# Recognition of an actinomycete carrier domain by a nanobody

A protein surface that mixes hydrocarbon with carboxylate groups makes conflicting demands on a partner. Nonpolar side chains are favorably hidden from water, whereas acidic ones are costly to bury without a compensating hydrogen bond or charge. The largely helical site considered here, on a carrier domain-containing protein from Actinomycetes, presents both kinds side by side. All structures and binding outcomes described are computed predictions, and none comes from an experiment.

Target sequence: MTFSPNQRAAGQLRPWLQDRVADFTDRDPATIDTAAPLADLGLDSVYALALCGEIEDHLGVSLEPTIVWDHPTIDALTEYLCGLPVEAGT

Starting nanobody: EVQLLESGGGLVQPGGSLRLSCAASGFTFEIYLESWVRQAPGKGPEWVSGIFGPGGRLYYADSVKGRFTISRDNSKNTLYLQMNSLRAEDTAVYYCAKIARVAPRRRKRYRGQGTLVTVSS

The two are predicted to dock like this:
Amino acid sequence: MTFSPNQRAAGQLRPWLQDRVADFTDRDPATIDTAAPLADLGLDSVYALALCGEIEDHLGVSLEPTIVWDHPTIDALTEYLCGLPVEAGT
Amino acid sequence: EVQLLESGGGLVQPGGSLRLSCAASGFTFEIYLESWVRQAPGKGPEWVSGIFGPGGRLYYADSVKGRFTISRDNSKNTLYLQMNSLRAEDTAVYYCAKIARVAPRRRKRYRGQGTLVTVSS
């Protein structure tokens, strides 16, 4: 599958993150409040590591796992990830 | 039945080394993440290190980079954490934690009972 810069757009990335968090927390994606802290949704530190790895694979970027603590909501993560340089050196 | 059993903890002086092991059994599912998490007295859990996916991408918390090394031996179903240059702030119960894909849209976390590491002179 060819990776596309469109996957970085907030309209694409936010629903994708919402779906991933729902999978990790065994919740209906429709019930996920994107403004709620990830810890309140049930995403513990182990799941946060896993989520970071999925984001790296999805976007083709390298990330520090601490981004989940620094941007602790889906909305905040979306904003941060949308602001990353496309094709930046790794 | 899935089981994770940590070992290798103990009392060690600052600057010392320990190697933790996590023996796994009963997994029949794809293992998605293998990790070490620690919890110091009176604090919340803190991730330490992890191995993600079949490609084996490694993660380390900034607090342990250059001092700790995560590894696994798939032939023995064992995860390791080599801890060097230990400091008093590394004192914690260390847990082995894994995430498996147990169904197409369901992941499950497994955690052992932990092994205590005490760094004190």

Residues are numbered sequentially along each chain, without an antibody numbering scheme; CDR1, CDR2 and CDR3 are the nanobody's variable loops. Each step is compared with the baseline, the best design so far, and its substitutions are carried forward only if the modelled interface improves.

Step 1. Ser35 to Ile, in CDR1, makes the modelled interface deteriorate. The serine lies just within reach of target Val46 and Leu49, and the variant cannot be placed reliably on the target. A larger, branched side chain may not fit here, although no dependable contacts are available to confirm this.

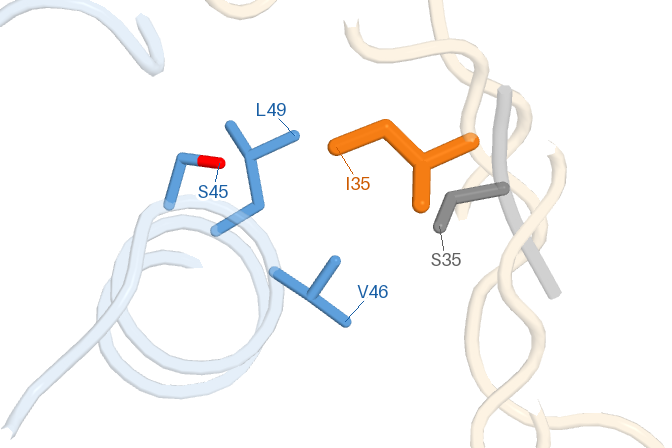
Ser35 to Ile beside target Ser45, Val46 and Leu49, with the old side chain gray, the new one orange and target residues blue. These views use one predicted model apiece and draw its polar contacts as dashes; the text follows the consensus of the predictions, so the two can differ.

Step 2. With Tyr59 to Thr, in CDR2, the modelled interface deteriorates. The tyrosine rests against target Leu49, Glu56 and Pro65 and forms a hydrogen bond to Glu56. The variant has no well-defined binding geometry. Threonine also bears a hydroxyl, but is probably too short to span these partners.

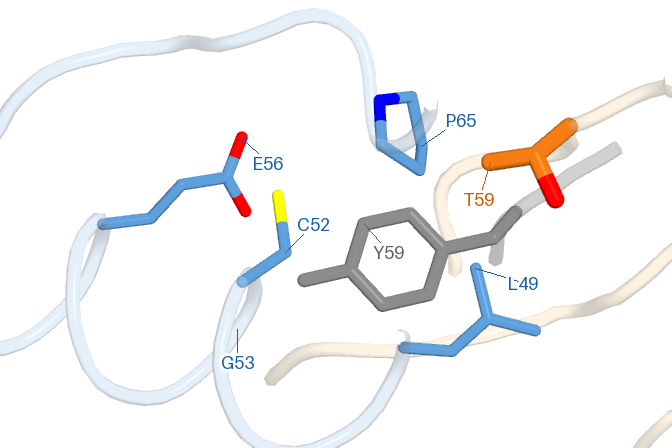
Tyr59 to Thr, with target Leu49, Glu56 and Pro65.

Step 3. Tyr32 to Leu in CDR1 is combined with Phe52 to Ile in CDR2, and the modelled interface deteriorates. In the baseline both rings lie against target Ala50 and Glu54, with Phe52 also covering Gly53. The variant's position is uncertain, and this step alone cannot apportion the loss.

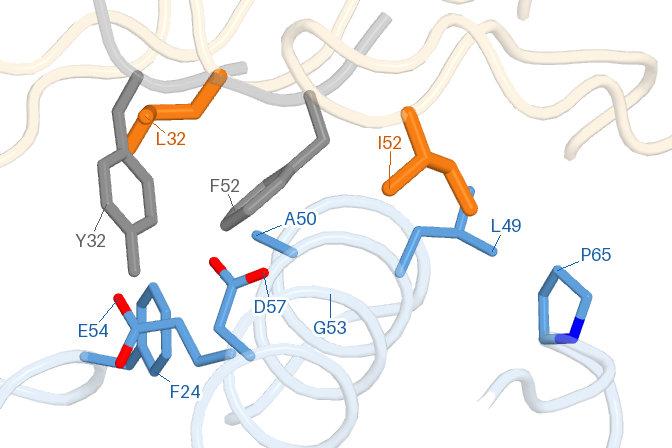
Tyr32 to Leu and Phe52 to Ile, near target Ala50, Gly53 and Glu54.

Step 4. Tyr32 to Leu is made alone, and the modelled interface improves. Leucine gives up the tyrosine's contact with target Ala50 and its hydrogen bond to Glu54, which it now only grazes, while binder Arg107 gains packing against target Asp23. The smaller residue may let its neighbors settle better, though the contacts offer no clear explanation. Leu32 enters the baseline, and the loss in step 3 now points to Ile52.

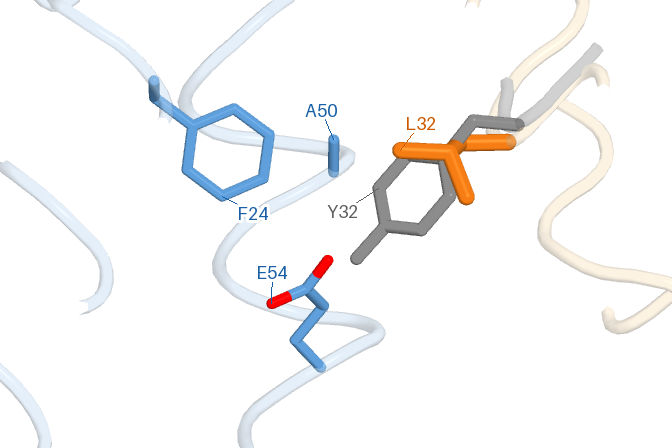
Tyr32 to Leu, with target Phe24, Ala50 and Glu54.

Step 5. After Arg107 to Asn, in CDR3, the modelled interface deteriorates. Arginine lies along target Asp23 and Phe24 and forms salt bridges with Asp23 and Glu54, despite the nearby positive charge of target Arg20. Asparagine keeps only the Phe24 contact. Binder Arg101 takes over the pairing with Glu54, itself approaching Arg20, and binder Arg105 loses its bridge to Asp23. A short polar side chain probably covers this patch too poorly.

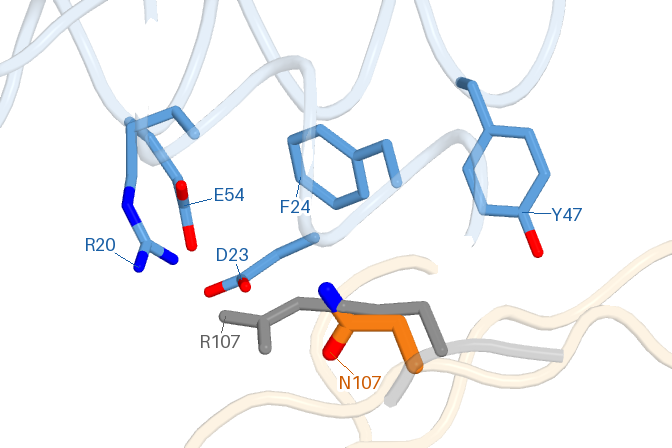
Arg107 to Asn, among target Arg20, Asp23, Phe24 and Glu54.

Step 6. Tyr59 to Leu causes the modelled interface to deteriorate sharply. In this baseline the tyrosine supplements its packing with hydrogen bonds to target Glu56 and the backbone of Gly53. Leucine's side chain can form neither, and no reliable complex emerges. Nonpolar character alone seems insufficient at this CDR2 position.

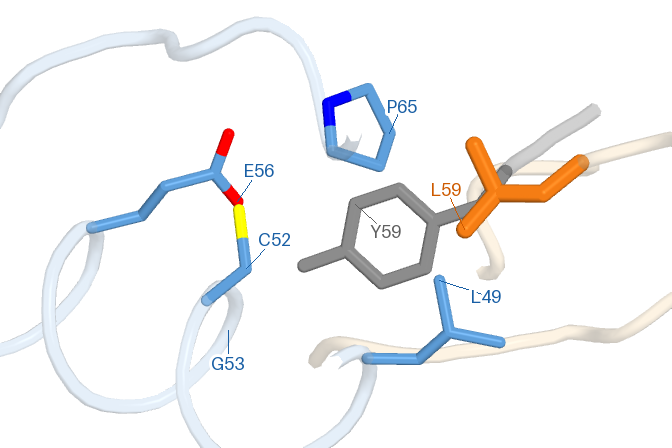
Tyr59 to Leu, with target Leu49, Gly53, Glu56 and Pro65.

Step 7. With Arg109 to Gln, in CDR3, the modelled interface improves. Glutamine preserves the packing against target Val46 and Tyr47 and the backbone hydrogen bond to Tyr47, while a hydrogen bond replaces the salt bridge to target Asp44. A neutral amide may be cheaper to withdraw from water beside these largely nonpolar residues. Gln109 is carried forward.

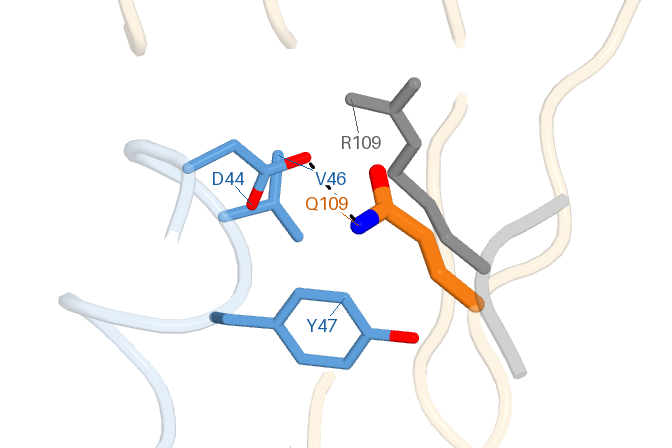
Arg109 to Gln, beside target Asp44, Val46 and Tyr47.

Step 8. The substitution is Arg105 to Gly, in CDR3, and the modelled interface deteriorates. Although close to target Arg20, the arginine pairs with both Asp19 and Asp23 and leans on the latter. Glycine scarcely reaches Asp23. The lost salt bridges are a plausible cause, and a more flexible loop may add to the cost.

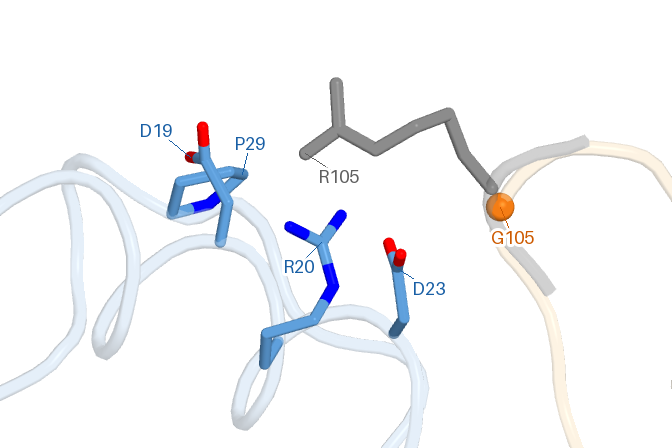
Arg105 to Gly, with target Asp19, Arg20 and Asp23.

Step 9. On changing Leu33 to Asp, in CDR1, the modelled interface deteriorates severely. Leucine sits on a nonpolar cluster formed by target Val46, Leu49 and Ala50, of which aspartate retains only Ala50. Binder Phe52 shifts from target Gly53 and Glu54 toward Leu49, and Trp47 of the binder's framework loses target Ser45. A carboxylate probably finds nothing in this cluster to replace its water of hydration.

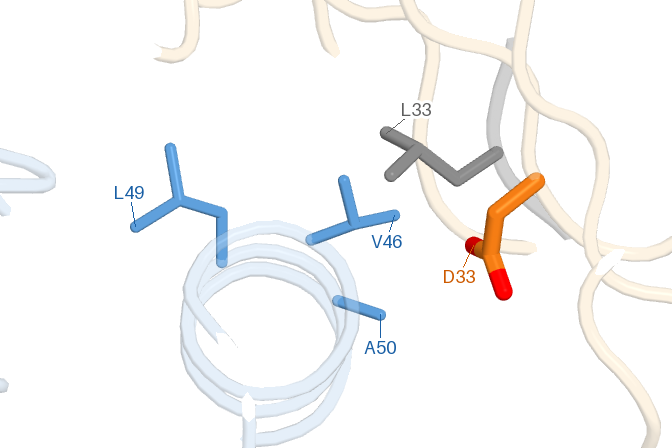
Leu33 to Asp, facing target Val46, Leu49 and Ala50.

Step 10. Phe52 to Ile, now on its own, makes the modelled interface deteriorate greatly. The ring covers target Ala50, Gly53 and Glu54, whereas isoleucine meets only Leu49. Binder Trp47 also parts from target Ser45, and binder Arg107 loses its packing and backbone hydrogen bond with target Asp23. Glycine leaves a shallow, open spot on a helix, which likely suits a flat ring better than a branched chain.

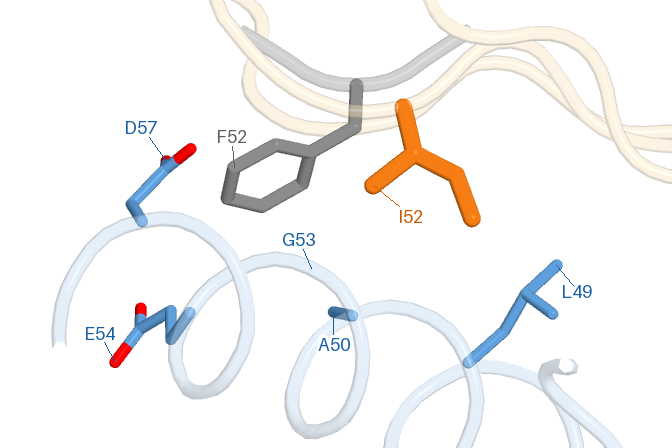
Phe52 to Ile, with target Leu49, Ala50, Gly53 and Glu54.

Step 11. Tyr59 to Thr is repeated on the present baseline, and the modelled interface deteriorates steeply. Threonine holds target Pro65 but loses Leu49 and Glu56, including the hydrogen bond. Nearby, binder Phe52 slides from target Ala50 and Glu54 to Cys52 and Glu56, and binder Arg57 no longer rests on Glu56. The tyrosine thus appears to help hold CDR2 in register.

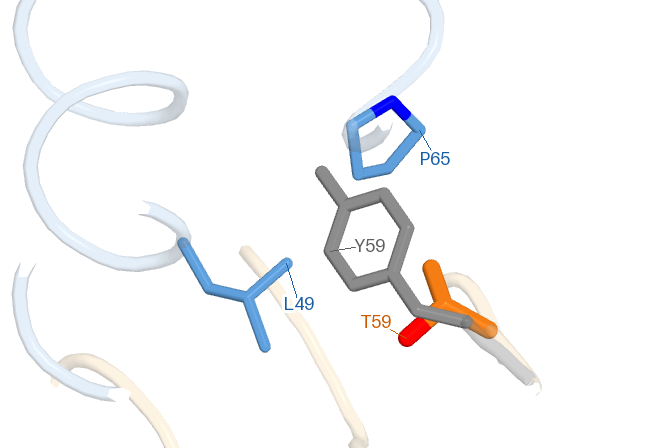
Tyr59 to Thr near target Leu49 and Pro65, with the old binder superimposed on the new pose.

Step 12. Pro104 to Leu, in CDR3, leaves the modelled interface essentially unchanged. Proline only brushes target Asp23, and leucine makes no persistent contact, so this side chain seems to contribute little to recognition. The baseline keeps proline.

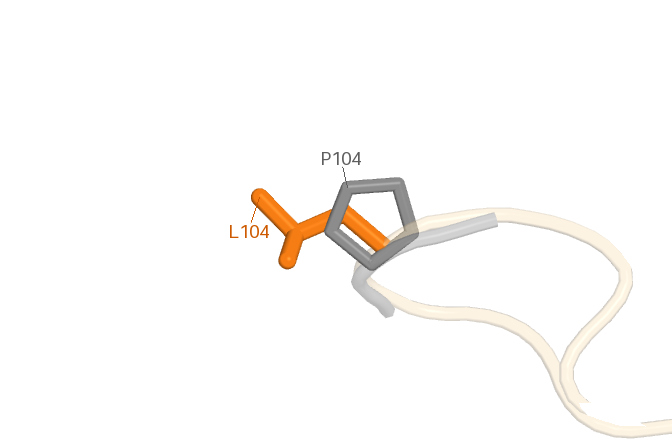
Pro104 to Leu, with no target residue near enough to be drawn.

Step 13. When Glu34 to Met in CDR1 accompanies Arg107 to Phe in CDR3, the modelled interface holds about level. Neither residue at position 34 steadily touches the target. Phe107 forfeits both salt bridges and the backbone hydrogen bond to target Asp23, but still covers Asp23 and Phe24, and binder Leu32 now reaches Phe24 too. Packing may offset the lost polar contacts. Neither substitution is retained.

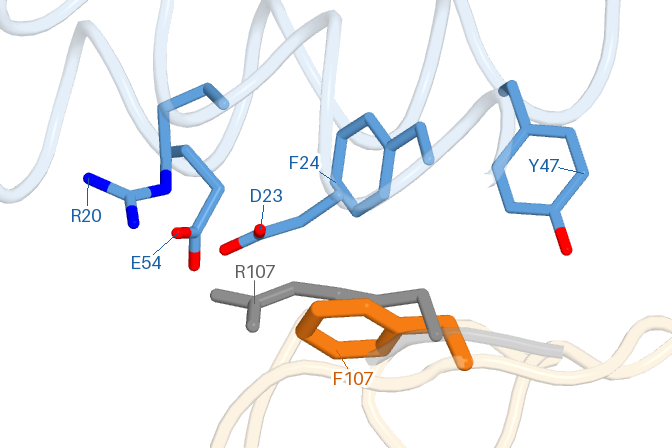
Arg107 to Phe, with target Arg20, Asp23, Phe24 and Glu54.

Step 14. With Arg107 to Met, the modelled interface stays much the same. Methionine preserves the packing against target Asp23 and Phe24 and the backbone hydrogen bond to Asp23, while binder Leu32 gains target Phe24 and Glu54. Set beside asparagine and phenylalanine, this suggests that coverage matters more here than positive charge, whose benefit may be partly cancelled by target Arg20. Arg107 remains in the baseline.

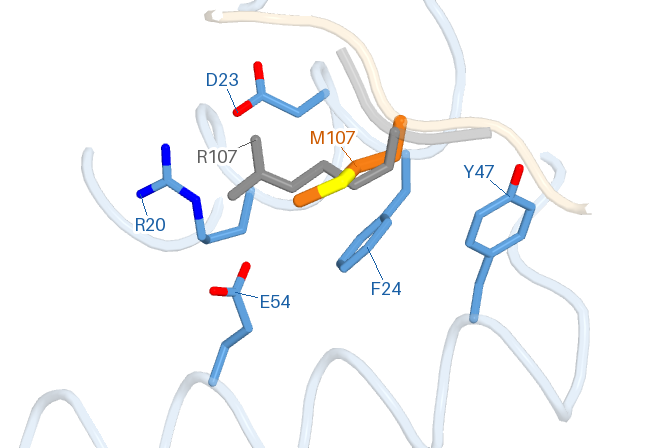
Arg107 to Met, among target Arg20, Asp23, Phe24 and Glu54.

Step 15. Arg107 to Lys and Gln109 to Tyr are introduced together in CDR3, and the modelled interface deteriorates sharply. The original pair engages target Asp23, Phe24 and Glu54 at one position and Asp44, Val46 and Tyr47 at the other. The variant yields no trustworthy arrangement. Since lysine conserves the charge, crowding by tyrosine is a reasonable suspicion, but neither substitution is tested alone.

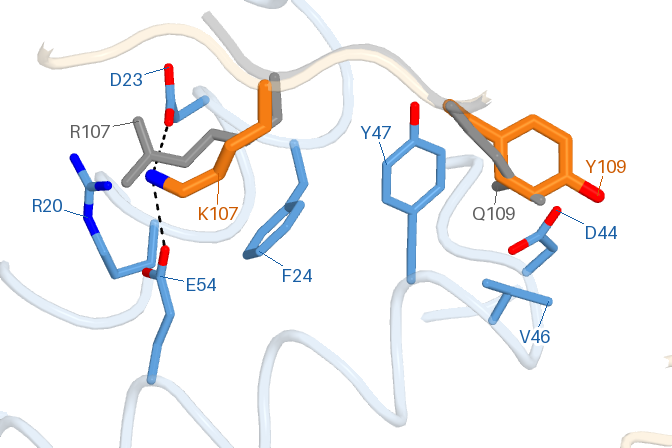
Arg107 to Lys and Gln109 to Tyr, with target Asp23, Phe24, Asp44, Val46 and Tyr47.

Step 16. Under Ile99 to Leu with Arg105 to Asn, both in CDR3, the modelled interface deteriorates greatly. Leu99 keeps target Tyr47 but loses Val46, as does binder Ala97. Asn105 gives up the salt bridges to target Asp19 and Asp23, and binder Arg107 loses its packing and backbone hydrogen bond with Asp23. Altered branching and lost charge could both contribute.

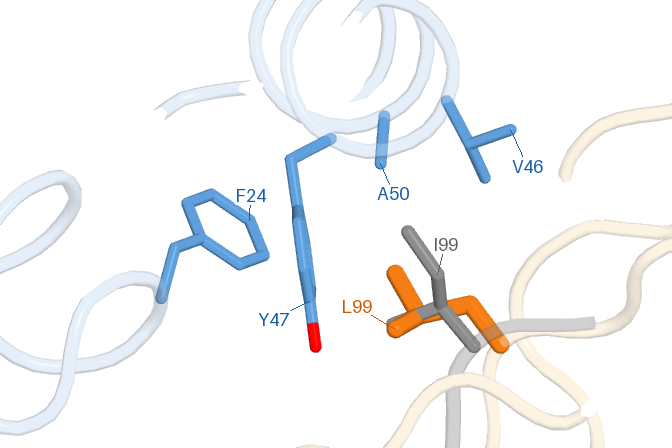
Ile99 to Leu, beside target Phe24, Val46, Tyr47 and Ala50.

Step 17. Leu33 to Pro is paired with Arg105 to Asn, and the modelled interface deteriorates severely. The pair removes the CDR1 leucine from target Val46, Leu49 and Ala50 and the CDR3 charge from target Asp19 and Asp23, and the variant cannot be positioned with confidence. Proline may also distort the backbone, but these effects cannot be separated.

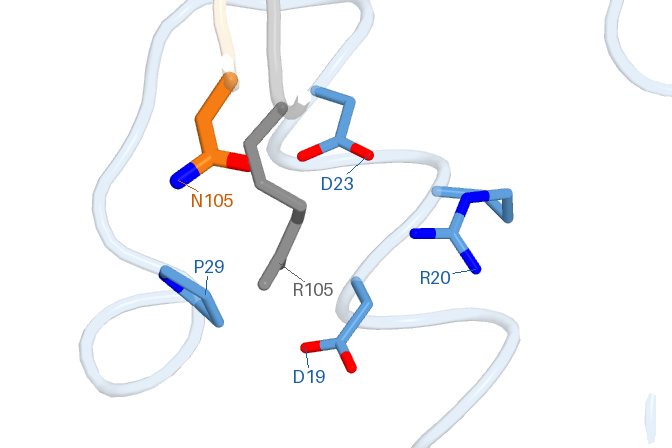
Arg105 to Asn near target Asp19, Arg20 and Asp23, with the variant superimposed on the earlier design's pose.

Step 18. Phe52 to Tyr in CDR2 is combined with Ile99 to Val in CDR3, and the modelled interface improves. Tyrosine maintains the ring contacts with target Ala50, Gly53 and Glu54. Valine keeps target Tyr47 and exchanges Val46 for Phe24 and Ala50. A close approach of like charges, binder Asp62 and target Glu64, also disappears. The fit may be better overall, though neither substitution can be credited alone. Both join the baseline.

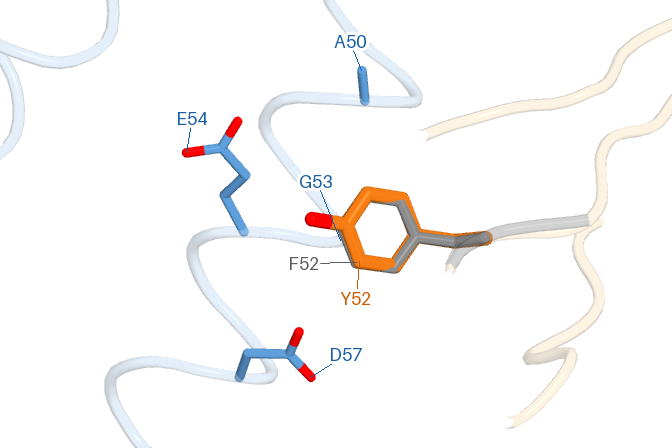
Phe52 to Tyr, with target Ala50, Gly53, Glu54 and Asp57.

Step 19. With Leu33 to Phe in CDR1 and Arg107 to Glu in CDR3, the modelled interface deteriorates steeply. Phe33 still meets target Val46, Leu49 and Ala50, but binder Trp47, Tyr59 and Val99 lose target Ser45, Leu49 and Ala50, respectively. Glu107 retains the packing and backbone hydrogen bond, yet places negative charge beside target Asp23 and Glu54, although binder Arg101 now pairs with the latter. Crowding, repulsion or both may be responsible.

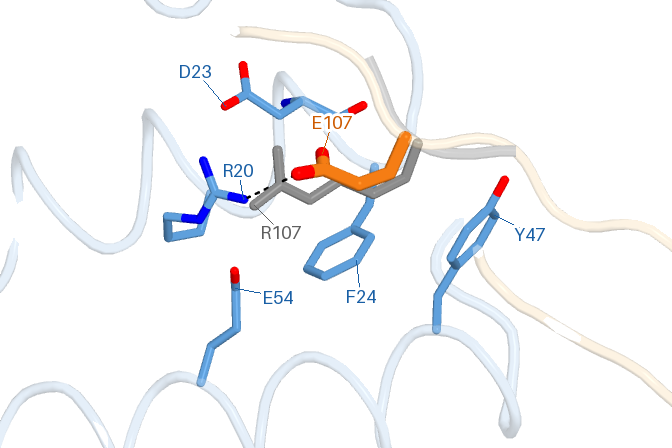
Arg107 to Glu, among target Arg20, Asp23, Phe24 and Glu54.

The best design of the series is that of step 18, which carries Tyr32 to Leu, Phe52 to Tyr, Ile99 to Val and Arg109 to Gln. Its interface is confidently predicted and ranks far above that of the starting nanobody.

Final sequence: EVQLLESGGGLVQPGGSLRLSCAASGFTFEILLESWVRQAPGKGPEWVSGIYGPGGRLYYADSVKGRFTISRDNSKNTLYLQMNSLRAEDTAVYYCAKVARVAPRRRKQYRGQGTLVTVSS

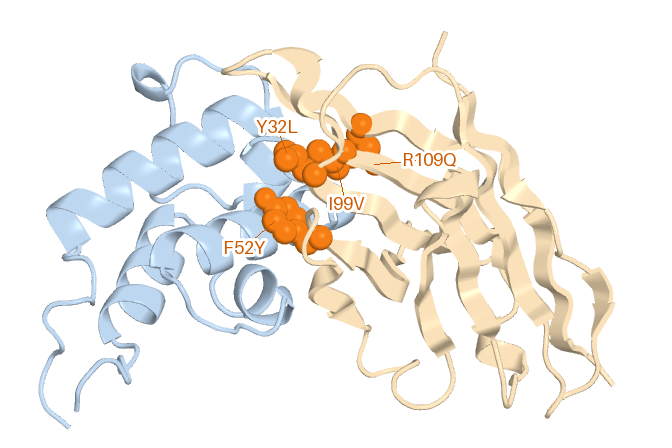
The final complex, with the target pale blue, the binder pale orange and the side chains that differ from the start as orange spheres.

For this target, the predictions favor a binder that covers the nonpolar helical surface with closely fitted side chains. Binder Leu33 lies on target Val46, Leu49 and Ala50, flanked by binder Trp47, Ala97 and Val99. A flat aromatic ring is favored at position 52, over target Gly53, and a tyrosine at 59, where it combines packing with a hydrogen bond to target Glu56. At position 32, leucine is preferred to tyrosine.

Around the acidic margin, the favored design pairs binder Arg105 with target Asp23 and binder Arg57 with target Glu56, but meets target Asp44 with neutral Gln109. Position 107 appears to need a side chain large enough to cover target Asp23 and Phe24, with positive charge optional. The predictions disfavor aspartate at 33, isoleucine at 35 or 52, threonine or leucine at 59, glycine at 105 and asparagine at 107. On the weaker evidence of paired substitutions, they also count against proline or phenylalanine at 33, leucine at 99, asparagine at 105, glutamate at 107 and tyrosine at 109.